The target was a transcriptional regulator of the ArsR family. Its binding site was largely helical, with hydrophobic side chains bordered by charged residues and loops, and the binder was a helical minibinder of 74 residues.

Target sequence: MEGHGTGGPARREDEMLRTPVHGTRLDILEWLKDPAAHFPPQRHADPAEHGVHAGPVAARLGVSRRVAETHLGLLTRLGLLRATRIRRRTYYRRDEVRIAEVARMFEKGW

Starting binder sequence: MRRELSDEEVEEAARKYEPAEFILEEILGDEFEEALRGATPAERVRIKAKFYLELFDSLGGSEEVKRKLREVLQ

Co-folded model of the target and the binder:
Amino acid sequence: MEGHGTGGPARREDEMLRTPVHGTRLDILEWLKDPAAHFPPQRHADPAEHGVHAGPVAARLGVSRRVAETHLGLLTRLGLLRATRIRRRTYYRRDEVRIAEVARMFEKGW
Amino acid sequence: MRRELSDEEVEEAARKYEPAEFILEEILGDEFEEALRGATPAERVRIKAKFYLELFDSLGGSEEVKRKLREVLQ
Repeated sequence: MEGHGTGGPARREDEMLRTPVHGTRLDILEWLKDPAAHFPPQRHADPAEHGVHAGPVAARLGVSRRVAETHLGLLTRLGLLRATRIRRRTYYRRDEVRIAEVARMFEKGW
Repeated sequence: MRRELSDEEVEEAARKYEPAEFILEEILGDEFEEALRGATPAERVRIKAKFYLELFDSLGGSEEVKRKLREVLQ
């Protein structure tokens, strides 16, 4: 840490525009494009058909199951994921119809 | 002061207030809000375009939207 570790105000936009976008919910959405490529097989639900439960998501994120469920729940309430309950476990997959609708709504207002 | 939205509030906001932008910005979260803090209006437009462009890479299937966002960044 130095007396001018901020890098100066004039360069702030440049730094922000160069910084890669990261986010837990972005990672989840990306991985769920192809769950079988990112998550282990599941005993009672094919990841390709029903998505994944919160355990593997938590493991891949390095967080508790409750934290992973919070992210998955938000994405589900926003309509981007669909949750299916099979044998007392909830599995999450992308809702591609709804995702396409959100993209169209954004494009219309852009 | 405010805070964490209830489930019902999230669902209503997604339908009522600029629903596409609300949904996208909820996915992006705090990093997006931090990037916009202190930005001028012109900087906000470019930062939003960058964040939305990368978000649509993860959502998929939005080449028309991505093309428009890239135009903002040129």

At the start, binder helices 1 and 3 lay against target residues including Val21, Leu26, Leu29, Leu78 and Phe106, while helix 4 met the target's terminal Trp110. All structures and binding changes described here were computed, not measured. Each mutant was compared with its parent, the best binder up to that point.

With Y17L/E64R made, predicted binding improved. Binder Tyr17 had lacked a steady partner, whereas leucine settled against target Trp110. In helix 4, binder Glu64 had only grazed target Glu107, and arginine instead hydrogen-bonded to the Trp110 backbone. Both edits thus engaged the end of the target chain, so neither could be credited alone. Both were kept.

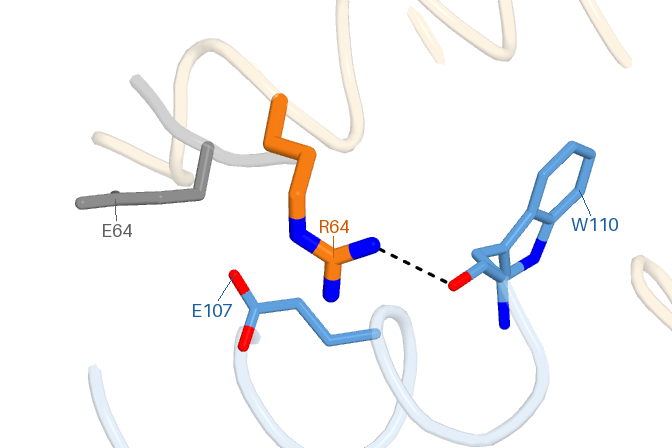
E64R near target Glu107 and Trp110, with the old side chain gray, the new one orange and target residues blue. These views use one predicted model apiece and draw its polar contacts as dashes; only those that persist from model to model count as bonds in the text.

Carrying F56L, the binder was predicted to be no different from the parent. Its Phe56, in helix 3, had rested on target Ala103, Phe106 and Glu107, while the smaller leucine merely brushed Glu107. The contacts did not explain why the lost packing cost so little. The parent stayed.

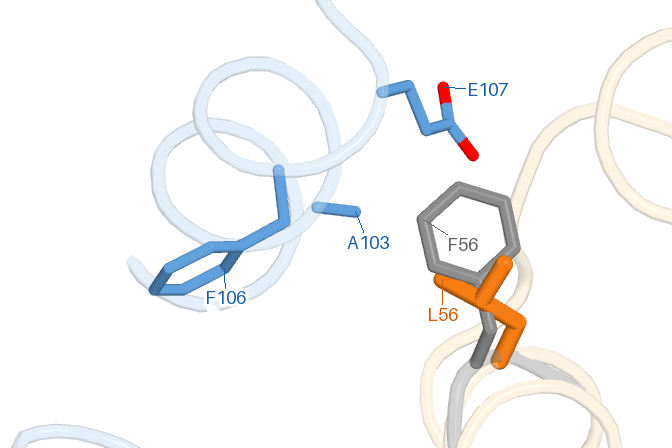
F56L with target Ala103, Phe106 and Glu107.

Given E31S/K50R, the mutant was expected to equal the parent in binding. Serine in helix 2 gave up the hydrogen bond and most of the packing that binder Glu31 had made with target His22. In helix 3, arginine preserved much of the lysine's role, touching target Leu17 and Val21 and bonding to the Leu17 backbone. Neither edit was kept.

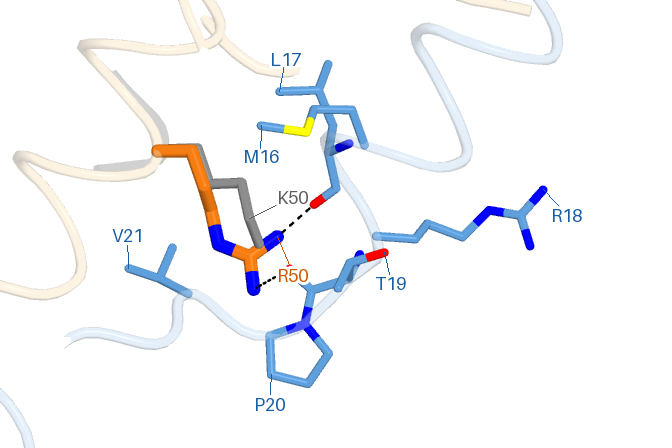
K50R beside the target stretch from Met16 to Val21.

The binder bearing I27E greatly underperformed the parent in predicted binding and was dropped. Its Ile27, in helix 1, had nestled among target Arg25, Leu26, Leu29 and Leu80. The mutant could not be placed reliably on the target, plausibly because a carboxylate is costly to strip of water and bury among leucines.

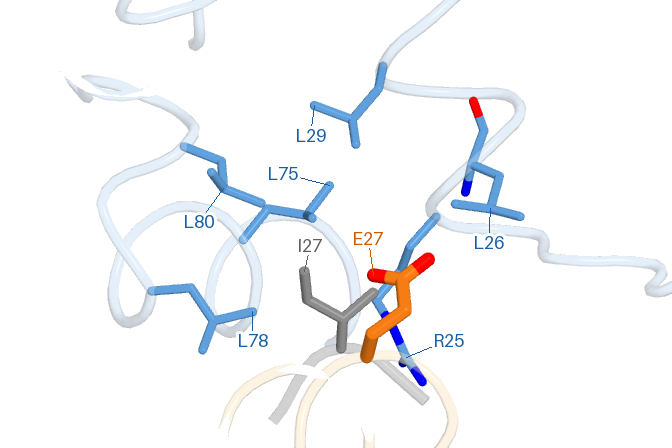
I27E among target Arg25, Leu26, Leu29, Leu75, Leu78 and Leu80.

Next came L59R/K68I, which severely hurt predicted binding and was discarded. Binder Leu59 in helix 3 had touched target Ile99 and Phe106, and binder Lys68 in helix 4 had lain against target Trp110 and bonded to its backbone. No dependable binding arrangement emerged. A charge in a hydrophobic patch, a lost hydrogen bond, or both could have been responsible.

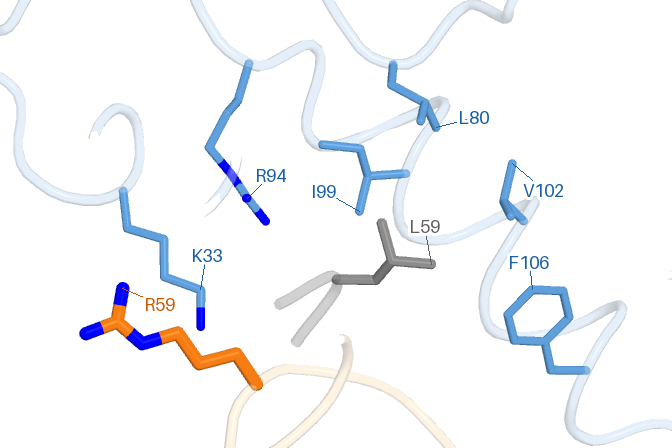
L59R laid onto the parent's pose, near target Lys33, Arg94, Ile99 and Phe106.

I27E/A35V, when placed in the parent, shifted predicted binding sharply for the worse. Binder Ala35 in helix 2 had contacted target Met16, but the mutant's position was too uncertain to show what valine did. Since I27E alone had caused a large loss, little could be inferred about A35V. The parent stood.

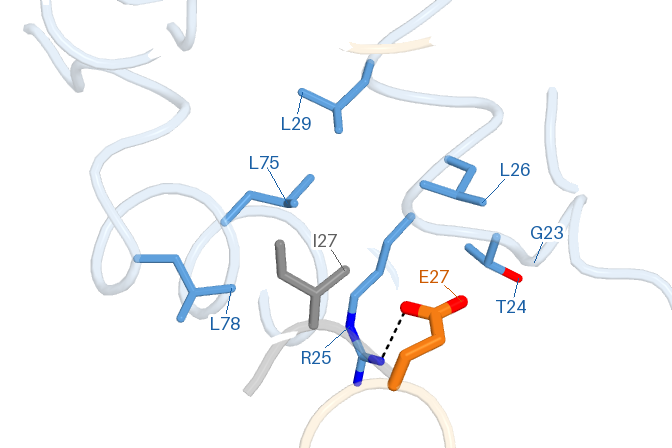
I27E with target Gly23, Thr24, Arg25, Leu26 and Leu29.

With L17F/K68Y made, modelled binding was essentially untouched. Both new rings leaned on target Trp110, although the backbone hydrogen bond from binder Lys68 disappeared. Elsewhere, binder Arg46 gained a salt bridge to target Glu13. Gains and losses may have balanced, and the edits were left behind.

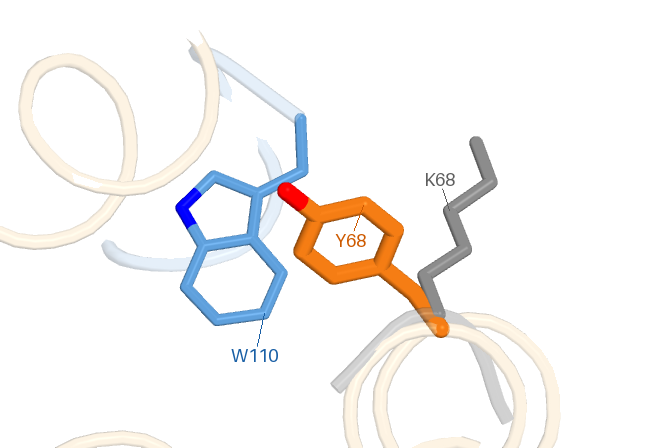
K68Y beside target Trp110.

Carrying S58V, the mutant was predicted to bind more strongly than the parent. Binder Ser58 in helix 3 had hydrogen-bonded to target Glu30. Valine lost that bond but reached target Leu26 and Leu29, while its backbone still bonded to target Arg94. Covering the leucines probably outweighed the polar contact, and S58V was carried forward.

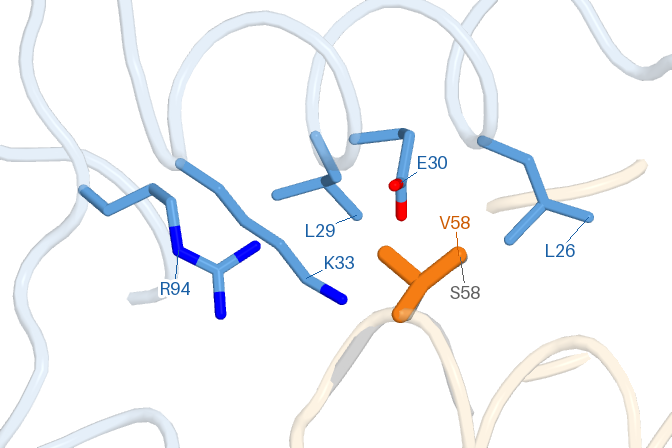
S58V with target Leu26, Leu29, Glu30, Lys33 and Arg94.

Given Y52L, the mutant was expected to surpass the parent in binding, and the edit was kept. Both side chains at this helix 3 position touched target Phe106. Elsewhere, binder Leu28 and Glu54 gained contact with target Val21 and Pro20, respectively. The smaller residue may have let the helices settle differently, though its own contact offered no explanation.

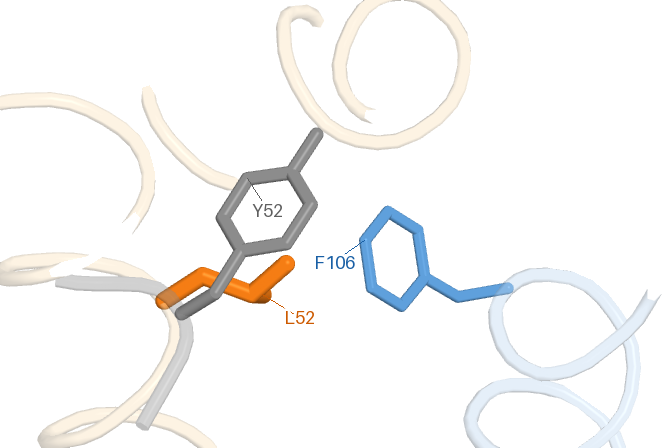
Y52L beside target Phe106.

The binder bearing L17V underperformed the parent in computed binding. Binder Leu17 now spanned target Phe106 and Trp110, whereas valine reached only Trp110. Valine is equally nonpolar in character but shorter and less suited to a helix, and either difference could have mattered. Leucine stayed.

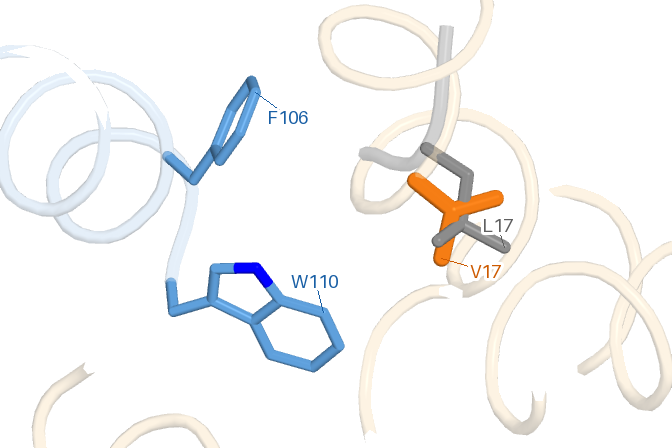
L17V with target Phe106 and Trp110.

The next pair, L17Y/K50R, weakened predicted binding and was set aside. Tyrosine, like valine, touched target Trp110 but missed Phe106. Arginine reproduced the lysine's contacts, although binder Glu54 lost its hydrogen bond to the target Val21 backbone. The missing Phe106 contact was a plausible cause, but the edits were not separated.

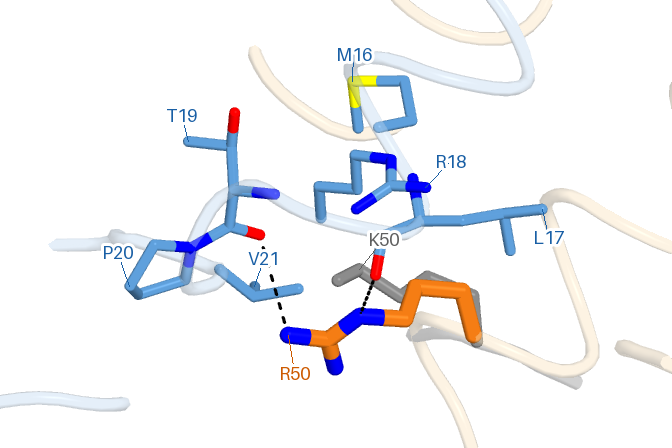
K50R with target Met16, Leu17, Thr19 and Val21.

F51L/F56R, when placed in the parent, moved predicted binding far in the unfavorable direction. In helix 3, binder Leu51 still touched target Val21. Binder Arg56 formed a salt bridge with target Glu107 but abandoned Ala103 and Phe106. A charge beside that nonpolar surface may have been costly, though the smaller residue at 51 could also have contributed. Neither edit was retained.

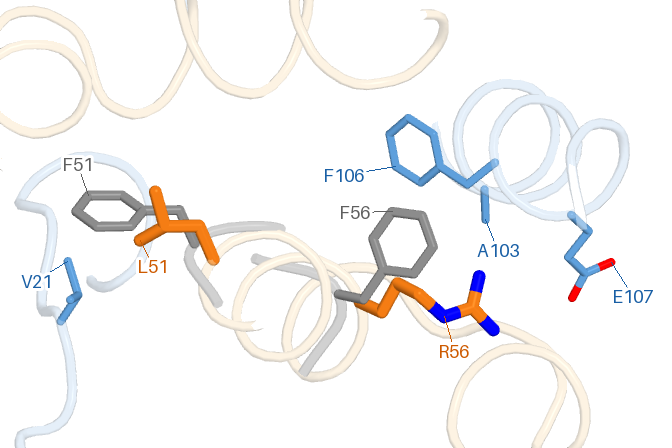
F56R and F51L with target Val21, Ala103, Phe106 and Glu107.

With F51H made, expected binding stayed about the same, and the parent was unchanged. Histidine rested on target Val21 just as phenylalanine had, suggesting that this contact could accommodate a smaller, more polar ring.

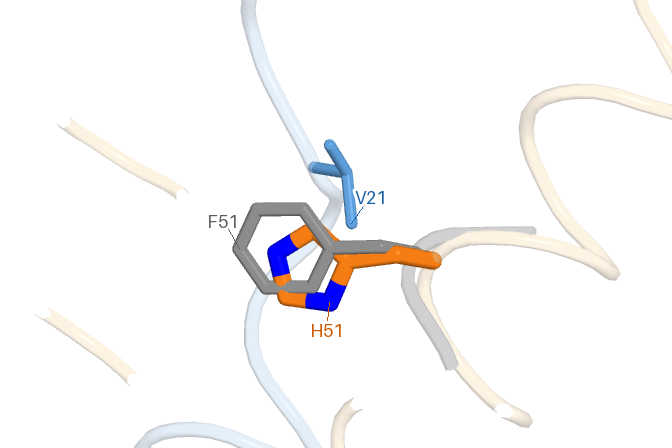
F51H beside target Val21.

Carrying A20T, the mutant was predicted to bind much like the parent. Alanine and threonine at this helix 1 position both met target Phe106, so there appeared to be room for a slightly larger side chain but no reward for it. Alanine remained.

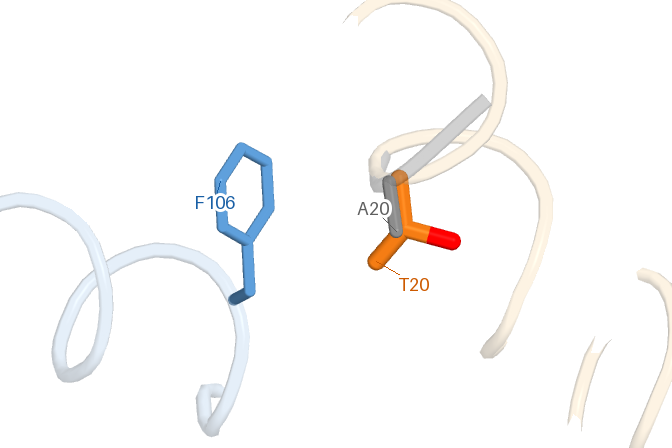
A20T beside target Phe106.

Given E43D, the mutant was expected to match the parent in binding. The shorter acid in helix 3 gained a salt bridge to target Arg11 but, like glutamate, sat close to the negative charge of target Glu13. Packing lost elsewhere, including that of binder Ile47 with target Met16, may have offset the gain. The edit was not adopted.

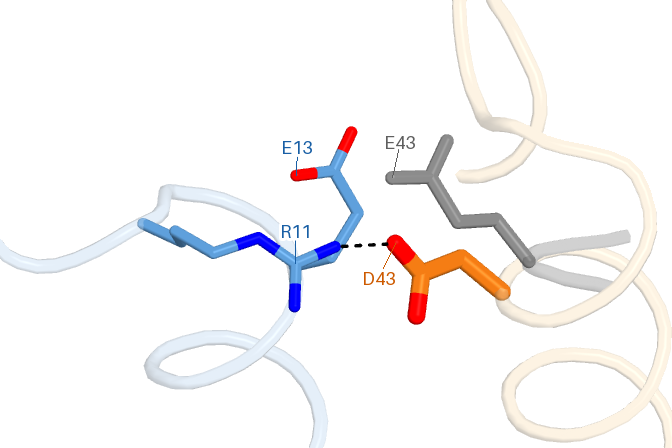
E43D with target Arg11 and Glu13.

The binder bearing L28F/F56Y outperformed the parent in predicted binding and replaced it. In helix 1, binder Phe28 covered target Val21 and Leu26, as leucine had. Binder Tyr56 kept its ring on target Ala103 and Phe106 and added a hydrogen bond to Glu107. The larger surface at 28, the polar contact gained at 56 without sacrificing its packing, or both may have helped.

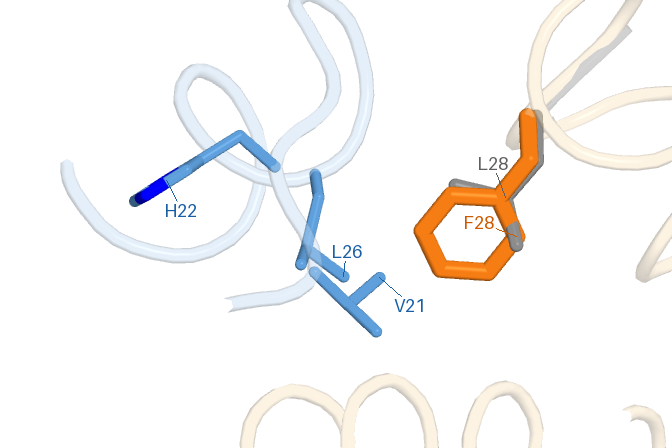
L28F with target Val21, His22 and Leu26.

Then came K50R/F51Y, which did not appreciably change predicted binding. Arginine kept the lysine's hydrogen bonds to the backbone of target Met16 and Thr19 and also bonded to Leu17, but no longer packed against Met16. Binder Tyr51 stayed on target Val21. Both edits largely conserved the existing chemistry, and neither was kept.

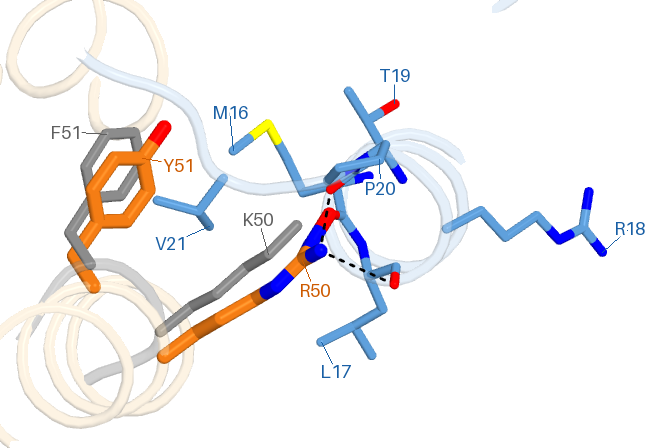
K50R and F51Y along the target stretch from Met16 to Val21.

I23Y, when placed in the parent, shifted predicted binding favorably. Binder Ile23 in helix 1 had touched only target Leu80. Tyrosine instead spread across target Leu78, Val102, Met105 and Phe106, and its broad ring probably filled this hydrophobic surface more completely. The edit was carried forward.

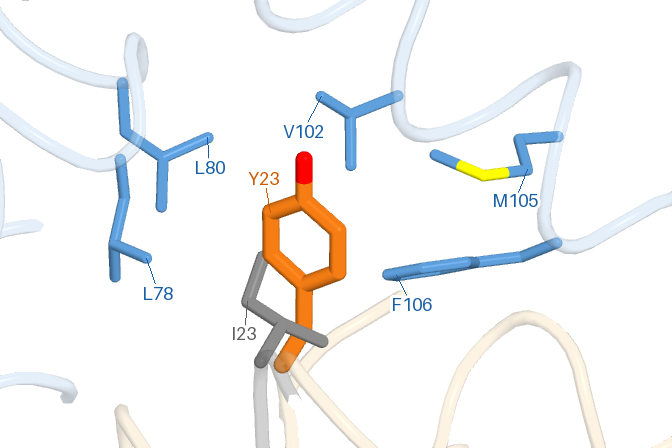
I23Y among target Leu78, Leu80, Val102, Met105 and Phe106.

With V58R made, computed binding remained level with the parent's. Arginine maintained the valine's contacts with target Leu26 and Leu29, presumably through its aliphatic stem, and added a salt bridge to target Glu30. The cost of ordering a flexible, hydrated side chain may have cancelled that gain. Valine stayed.

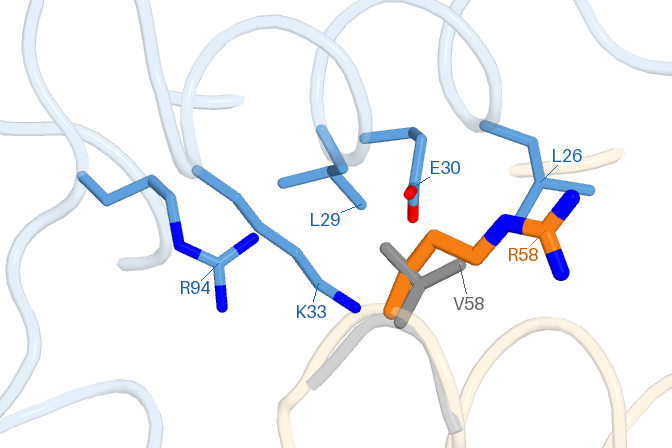
V58R with target Leu26, Leu29, Glu30, Lys33 and Arg94.

The best design overall therefore carried Y17L/I23Y/L28F/Y52L/F56Y/S58V/E64R. Its interface was modelled with confidence, and it was predicted to bind far better than the starting binder.

Final binder sequence: MRRELSDEEVEEAARKLEPAEFYLEEIFGDEFEEALRGATPAERVRIKAKFLLELYDVLGGSERVKRKLREVLQ

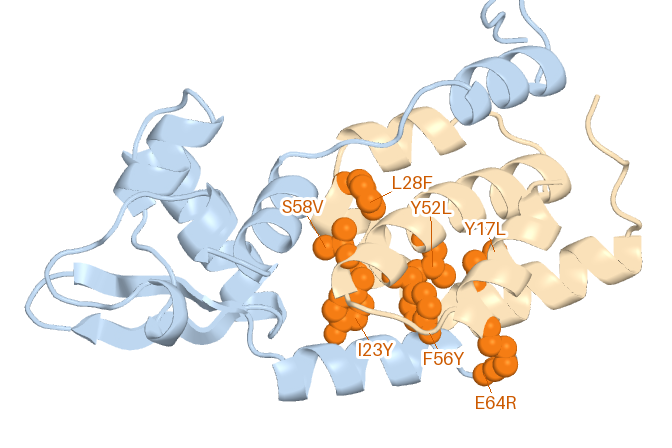
The final complex, with the target pale blue, the binder pale orange and side chains that differ from the start as orange spheres.

Against this target, the predictions favored broad hydrophobic coverage, especially around target Phe106 and Trp110. On the binder, that meant tyrosine at 23, leucine at 52, and leucine rather than valine at 17. Near target Leu26 and Leu29, they favored keeping binder Ile27 and giving position 58 enough hydrocarbon to reach the leucines. Binder Phe28, Tyr56 and Arg64 also belonged to the preferred design, the latter two adding hydrogen bonds, although each arrived in a paired edit.

The target stretch from Met16 to Val21 appeared more permissive, accepting lysine or arginine at binder position 50 to bond with its backbone, and several different rings at 51. Added salt bridges brought no predicted gain. The clearest thing to avoid was an acid at binder position 27, with paired edits also casting suspicion on arginine at 56 and 59. In each of those cases, a charge had replaced a side chain lying on the target's hydrophobic surface.